Client: How does a binder grip a surface where hydrophobic side chains lie among many acidic ones? Covering the first is favorable, but taking water away from the second has a cost. My target is an Imm33-like domain-containing protein, possibly just one domain of it, and my binder is a nanobody.

Target sequence: MQEFIEEQKLLCEEFDSAYIKVNADDEVAIAVQTLDREPIVGIRKKVEAGSKVAWYIYGGELDEGEENLFEIVTITQLLEIFPDVMPYLALEEGFRFMIDQDDYEDVWKADS

Starting nanobody: QVQLVESGGGLVQAGGSLRLSCTASGRTDDIDLVAWFRQAPGKERDRVSAIAWEGRYIWYHDSVKGRFTISRDNAKNTVYLQMNSLKPEDTAVYYCAASGFDLDRPFAPSYYWGQGTQVTVSS

Consultant: The site combines strands rich in aromatic residues with an acidic loop. All structures and binding outcomes here are computed, and none is measured. Numbering runs sequentially along each chain, without an antibody scheme.

Client: In the binder's CDR3, Arg105 makes a backbone hydrogen bond to target Lys45. Does p.Arg105Tyr improve or worsen binding?

Consultant: Neither; the prediction looks neutral, so the starting design stays. The tyrosine rests against target Glu48 instead, and binder Tyr57 loses its backbone bond to target Asp106. The new packing may offset the losses.

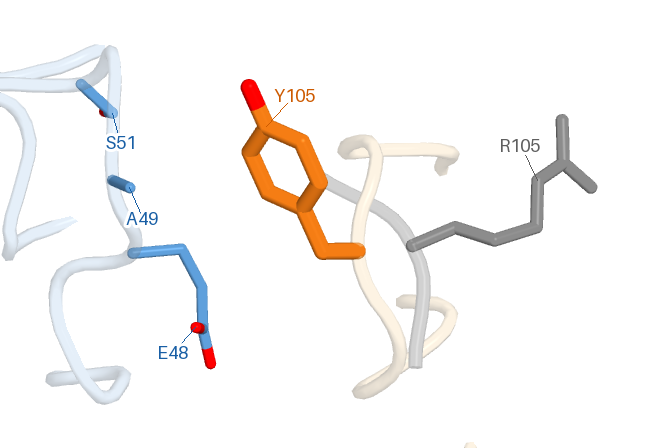
The p.Arg105Tyr site, with the old side chain gray, the new one orange, and target Glu48, Ala49 and Ser51 blue. These views use one predicted model apiece and draw its polar contacts as dashes; the text goes by what most predictions agree on, which may be fewer bonds.

Client: Binder Ala35 in CDR1 touches target Glu61, and the backbone of CDR3's Asp102 bonds to target Lys45. Does p.Ala35Lys/p.Asp102Gln improve affinity?

Consultant: No, predicted affinity drops sharply. No reliable bound arrangement emerges, and this variant cannot separate the two mutations.

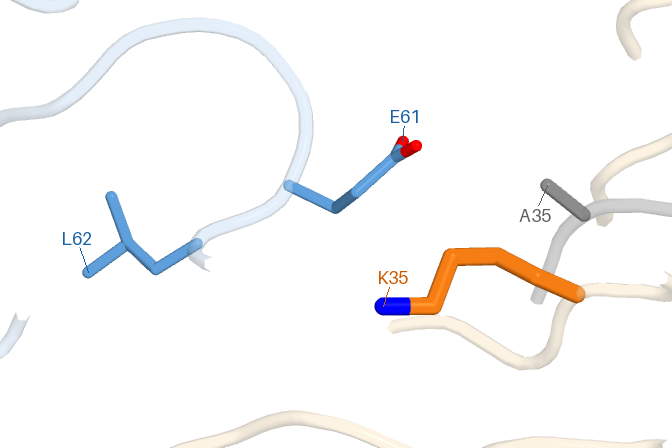
The p.Ala35Lys mutation beside target Glu61 and Leu62.

Client: Does p.Ala35Lys alone, at that contact with target Glu61, leave affinity intact?

Consultant: No, predicted affinity drops, though less than with the pair. The binder's placement is again uncertain. Lysine might suit a nearby acid, but perhaps it cannot fit where alanine does.

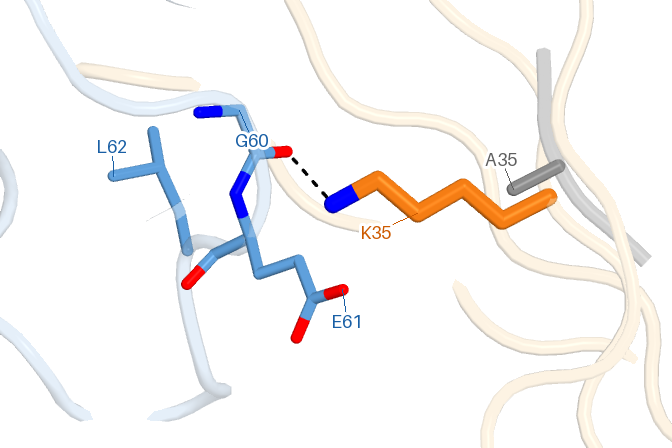
The p.Ala35Lys mutation with target Gly60, Glu61 and Leu62.

Client: CDR1's Leu33 lies against target Pro39, Glu61 and Met98, while CDR2's Arg56 forms a salt bridge with target Asp106. Does p.Leu33Phe/p.Arg56His help or hurt?

Consultant: Neither in the prediction, so it is not kept. Phenylalanine additionally reaches target Val41 and Gly60, and histidine hydrogen-bonds to target Asp106. Other hydrogen bonds appear, but binder Arg47 loses one to target Glu38, so gains and losses may cancel.

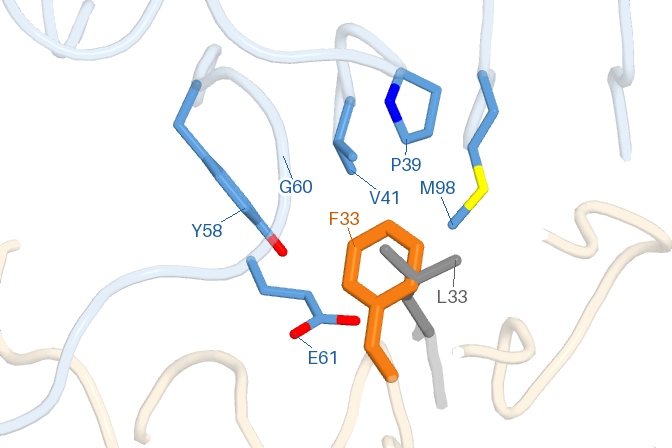
The p.Leu33Phe mutation among target Pro39, Val41, Tyr58, Gly60, Glu61 and Met98.

Client: CDR2's Glu54 hydrogen-bonds to target Trp108 near the target's Asp111, and CDR3's Pro109 touches target Leu62 and Glu67. Could you tell me whether p.Glu54Arg/p.Pro109Glu improves affinity?

Consultant: It lowers predicted affinity, and the complex is too uncertain to read contacts from. A new acid beside target Glu67 could be repelled, but either mutation may contribute.

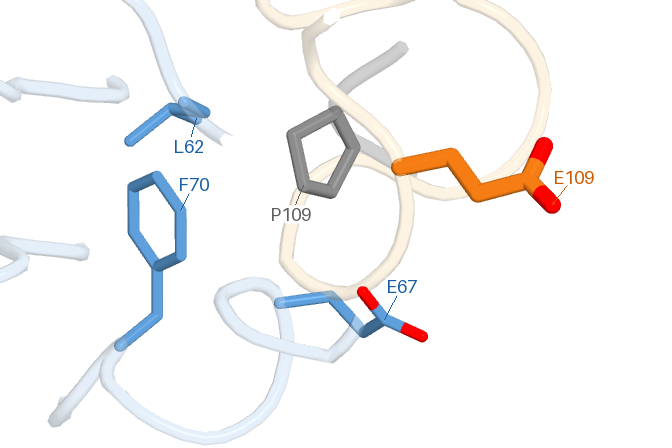
The p.Pro109Glu mutation, overlaid on the earlier design's pose, with target Leu62, Glu67 and Phe70.

Client: In CDR3, Gly100 grazes target Tyr58, and Tyr111 lies along target Leu62, Asp63 and Glu64. Does affinity survive p.Gly100Trp/p.Tyr111Ser?

Consultant: Yes, predicted affinity is intact, though without a gain to keep. Tryptophan finds no consistent partner, serine touches only target Glu64, and binder Phe107 loses much of its hydrophobic packing. The contacts do not explain why this costs so little.

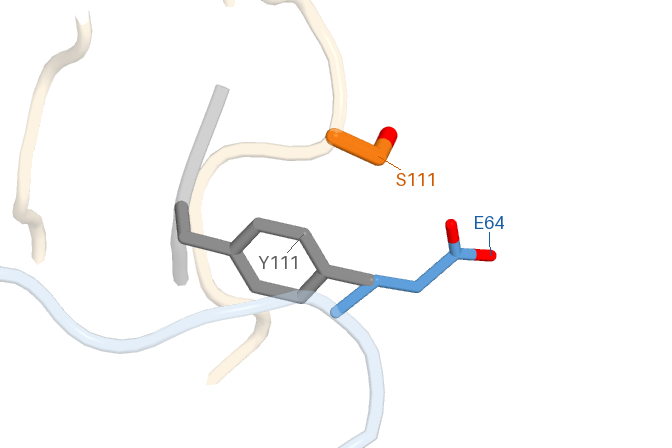
The p.Tyr111Ser mutation beside target Glu64, with the old binder overlaid on the new pose.

Client: CDR3's Ser99 sits against target Glu61. Is binding better or worse with p.Ser99Asp?

Consultant: Predicted binding is worse, with no dependable placement of the binder. Aspartate may be too large here, and it would also bring two negative charges together.

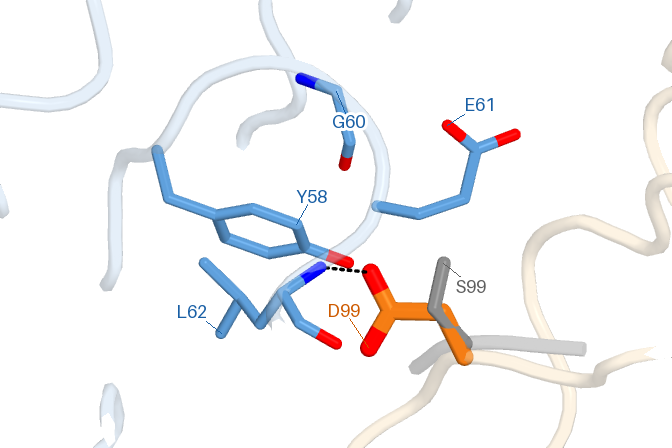
The p.Ser99Asp mutation with target Tyr58, Gly60, Glu61 and Leu62.

Client: CDR2's Tyr57 contacts target Pro39, Met98, Asp100 and Tyr104. CDR3's Phe107 covers target Ala29, Tyr56, Phe70 and Ile72. Does p.Tyr57Leu/p.Phe107Trp raise affinity?

Consultant: No, computed affinity falls steeply, and the binding geometry is unresolved. Removing one ring and enlarging the other could disturb either hydrophobic patch.

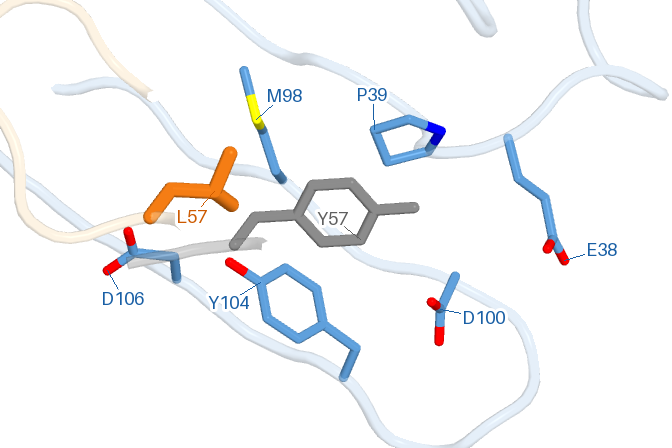
The p.Tyr57Leu mutation among target Pro39, Met98, Asp100, Tyr104 and Asp106.

Client: CDR3's Phe101 nestles among target Ile43, Tyr56, Tyr58 and Phe70. Does p.Phe101Lys preserve affinity?

Consultant: No, a large loss is predicted. There is no trustworthy complex to inspect, but burying a charge among those largely nonpolar side chains is probably costly.

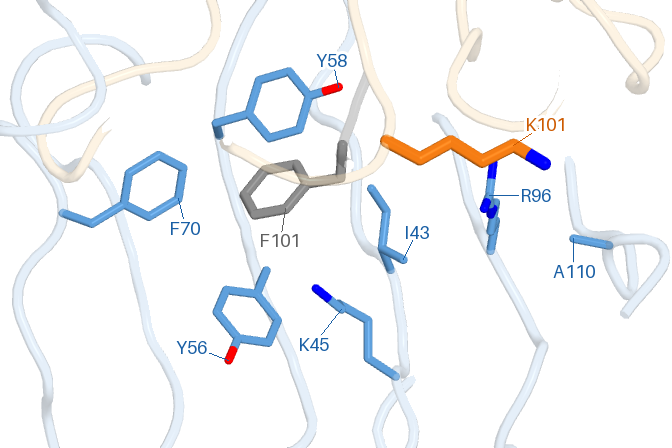
The p.Phe101Lys mutation, overlaid on the earlier design's pose, near target Ile43, Lys45, Tyr56, Tyr58 and Phe70.

Client: Binder Arg56 meets target Asp106 through both a salt bridge and a backbone bond. Does p.Arg56Leu strengthen or weaken binding?

Consultant: Neither; modelled binding is about the same, and the start remains the best design so far. Leucine loses the salt bridge, but its backbone bonds to target Tyr104 and Asp106. The backbone seems to matter more here than the charge.

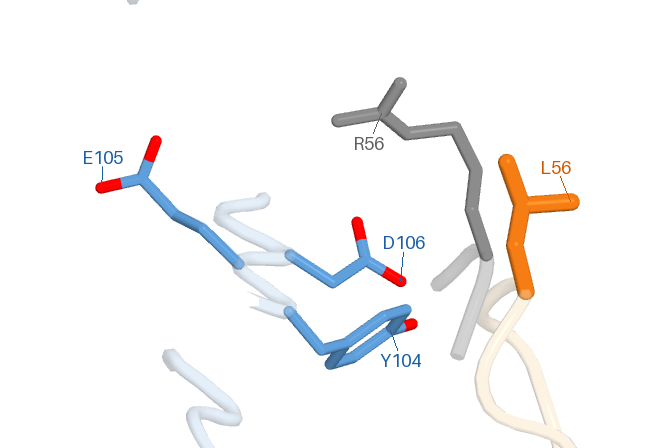
The p.Arg56Leu mutation alongside target Tyr104, Glu105 and Asp106.

Client: Back to binder Tyr111, lying on target Leu62, Asp63 and Glu64. Does p.Tyr111Arg improve affinity?

Consultant: Yes, predicted affinity improves greatly, making this the best design so far. Arginine lies against target Glu61 and Asp63 and forms a salt bridge with the latter. A long, positively charged side chain probably complements this acidic loop in a way that tyrosine and serine cannot.

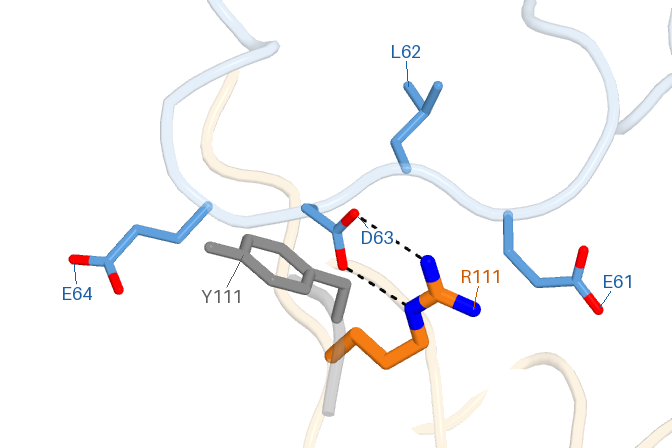
The p.Tyr111Arg mutation with target Glu61, Leu62, Asp63 and Glu64.

Client: CDR1's Asp32 starts out hydrogen-bonded to target Tyr58 and paired with target Arg96. With binder Arg111 retained, does p.Asp32Glu leave affinity unchanged?

Consultant: No, predicted affinity actually increases, and this mutation is carried forward too. Glutamate gives up the hydrogen bond, keeps the salt bridge and presses against target Ile43 and Arg96. Its extra methylene likely adds useful reach.

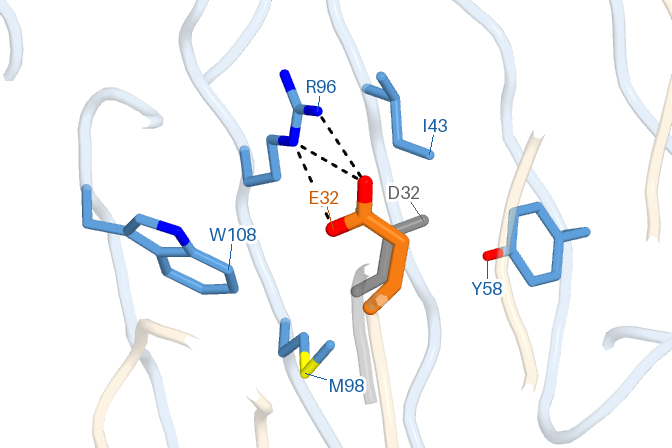
The p.Asp32Glu mutation near target Ile43, Tyr58, Arg96, Met98 and Trp108.

Client: In CDR2, Gly55 skims target Asp106 and Trp108, while Arg56 still pairs with that aspartate. Does p.Gly55Met/p.Arg56Met improve or worsen binding?

Consultant: It worsens predicted binding. Binder Met55 contacts both target residues, and Met56 keeps the backbone bonds without the salt bridge. Binder Glu32, Leu33 and Glu54 each lose some packing. Since position 56 tolerates leucine, I suspect the loss of glycine's flexibility, though no variant isolates it.

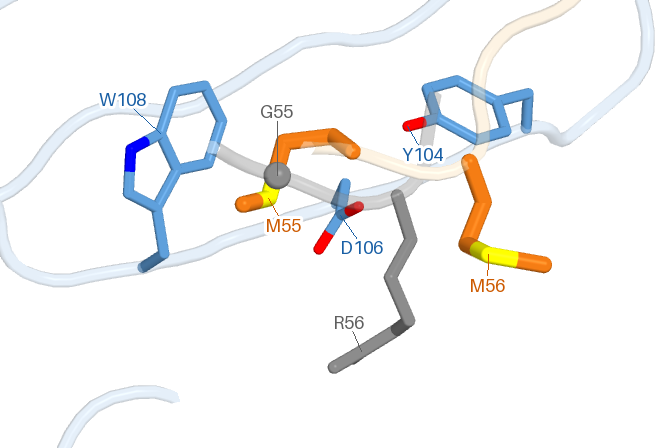
The p.Gly55Met/p.Arg56Met mutations with target Tyr104, Asp106 and Trp108.

Client: Binder Pro109 now rests on target Leu62, Glu66 and Glu67. Does p.Pro109Glu alone improve affinity?

Consultant: No, expected affinity drops heavily. Glutamate only brushes target Glu67, and extra contacts from binder Arg111 do not compensate. Proline probably supplies both packing and loop shape without adding charge to an acidic neighborhood.

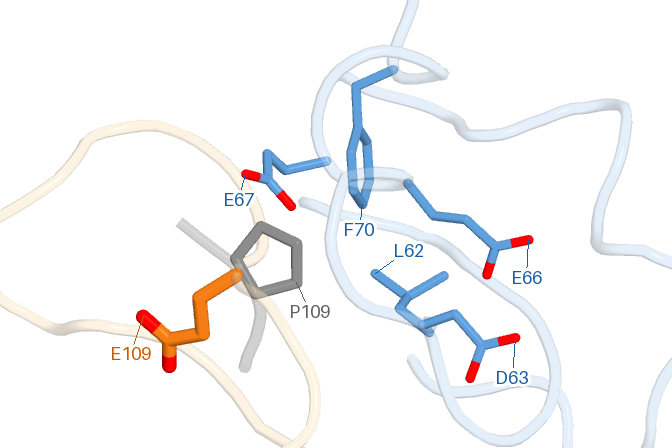
The p.Pro109Glu mutation among target Leu62, Asp63, Glu66, Glu67 and Phe70.

Client: Binder Glu54 touches target Trp108 and bonds to the backbone of target Asp111, close to its negative charge. CDR3's Ser110 hardly reaches target Leu62, Asp63 and Glu64. Does p.Glu54Gly/p.Ser110Gly leave affinity as it is?

Consultant: No, computed affinity rises, and both mutations join the best design so far. Neither glycine makes much contact. Relief of charge repulsion is plausible, as is greater backbone freedom, but neither mutation can take the credit alone.

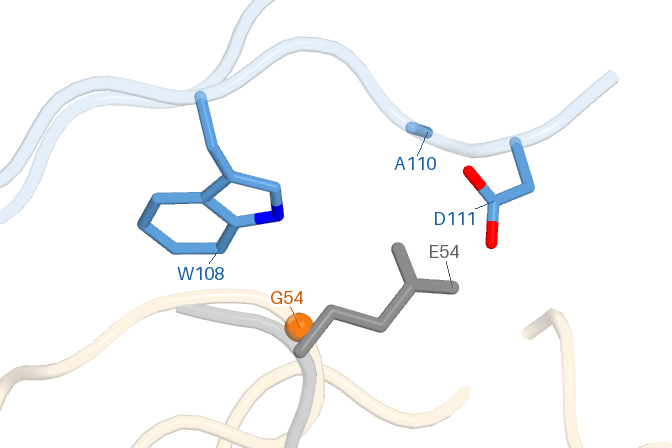
The p.Glu54Gly mutation beside target Trp108, Ala110 and Asp111.

Client: Binder Ser99 still touches target Glu61. Does p.Ser99Thr help or hurt binding?

Consultant: It hurts predicted binding badly. Threonine touches target Leu62 as well, while binder Phe101 trades target Lys45 for Tyr58. These shifts hardly explain so large a loss, but together with the aspartate result they suggest there is little room beyond serine.

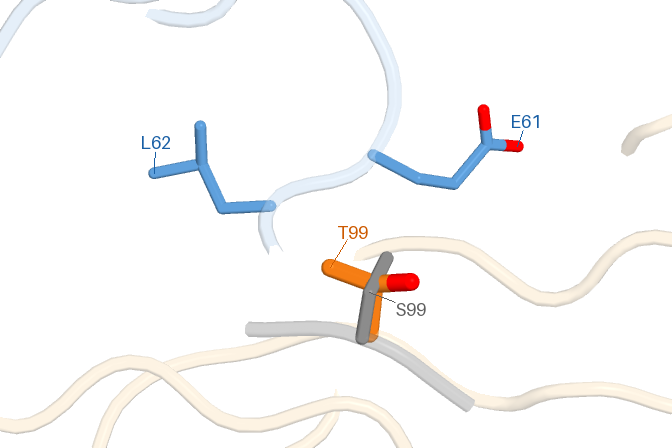
The p.Ser99Thr mutation against target Glu61 and Leu62.

Client: Binder Tyr57 now contacts target Pro39, Met98, Tyr104 and Asp106. Would p.Tyr57Met improve affinity?

Consultant: No, modelled affinity is far lower. Methionine keeps the same partners and backbone bonds, so those do not explain it. A broad, rigid ring may fill this surface better than an aliphatic chain, which also fits the earlier variant containing leucine here.

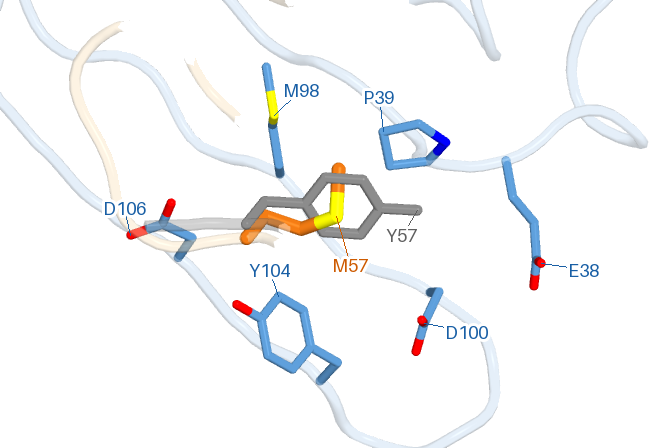
The p.Tyr57Met mutation among target Pro39, Met98, Asp100, Tyr104 and Asp106.

Client: Binder Phe101 now lies among target Ile43, Lys45, Tyr56 and Phe70. Does p.Phe101Glu leave affinity intact?

Consultant: No, predicted affinity drops sharply. Glutamate forms a salt bridge with target Lys45 but abandons the other partners. With both charges faring poorly, hydrophobic packing appears to be what this position needs.

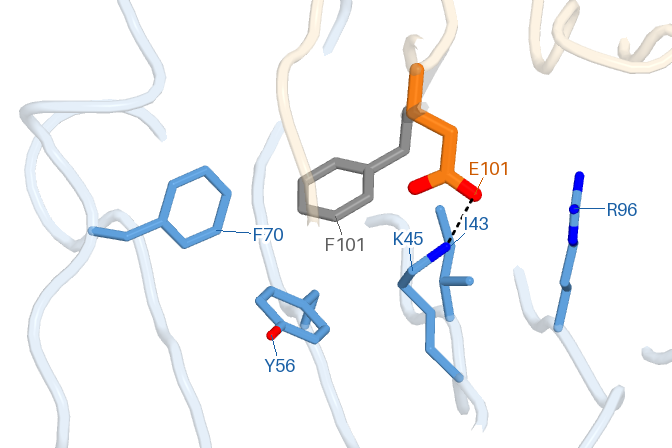
The p.Phe101Glu mutation with target Ile43, Lys45, Tyr56, Phe70 and Arg96.

Client: Which design comes out best overall?

Consultant: The one carrying p.Asp32Glu/p.Glu54Gly/p.Ser110Gly/p.Tyr111Arg. It is predicted to bind far better than the start, and its interface is modelled with confidence.

Final sequence: QVQLVESGGGLVQAGGSLRLSCTASGRTDDIELVAWFRQAPGKERDRVSAIAWGGRYIWYHDSVKGRFTISRDNAKNTVYLQMNSLKPEDTAVYYCAASGFDLDRPFAPGRYWGQGTQVTVSS

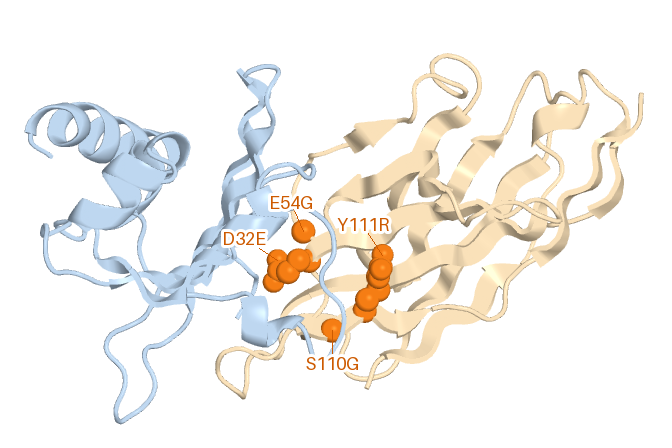
The whole final complex, with the target pale blue, the binder pale orange, and side chains that differ from the start as orange spheres.

Client: So what does this target want from a binder?

Consultant: The predictions favor aromatic rings on its hydrophobic patches: binder Tyr57 on target Pro39, Met98 and Tyr104, and binder Phe101 and Phe107 around target Tyr56 and Phe70. The case for Phe107 is less direct, since it never changes alone. Binder Leu33 and Pro109 add nonpolar packing.

They also favor long side chains of complementary charge. Binder Arg111, the largest predicted gain, pairs with target Asp63, binder Glu32 with target Arg96, and the unchanged framework Arg47 with target Glu61. Binder position 56 seems to work mainly through its backbone. Small residues are favored at binder positions 35 and 99, as are glycines at 54 and 110 taken together.

The predictions argue against charge at binder position 101, acids at 99 or 109, lysine at 35, and losing the ring at 57. Even a new salt bridge appears to be a poor trade when it displaces a well-fitted hydrophobic side chain.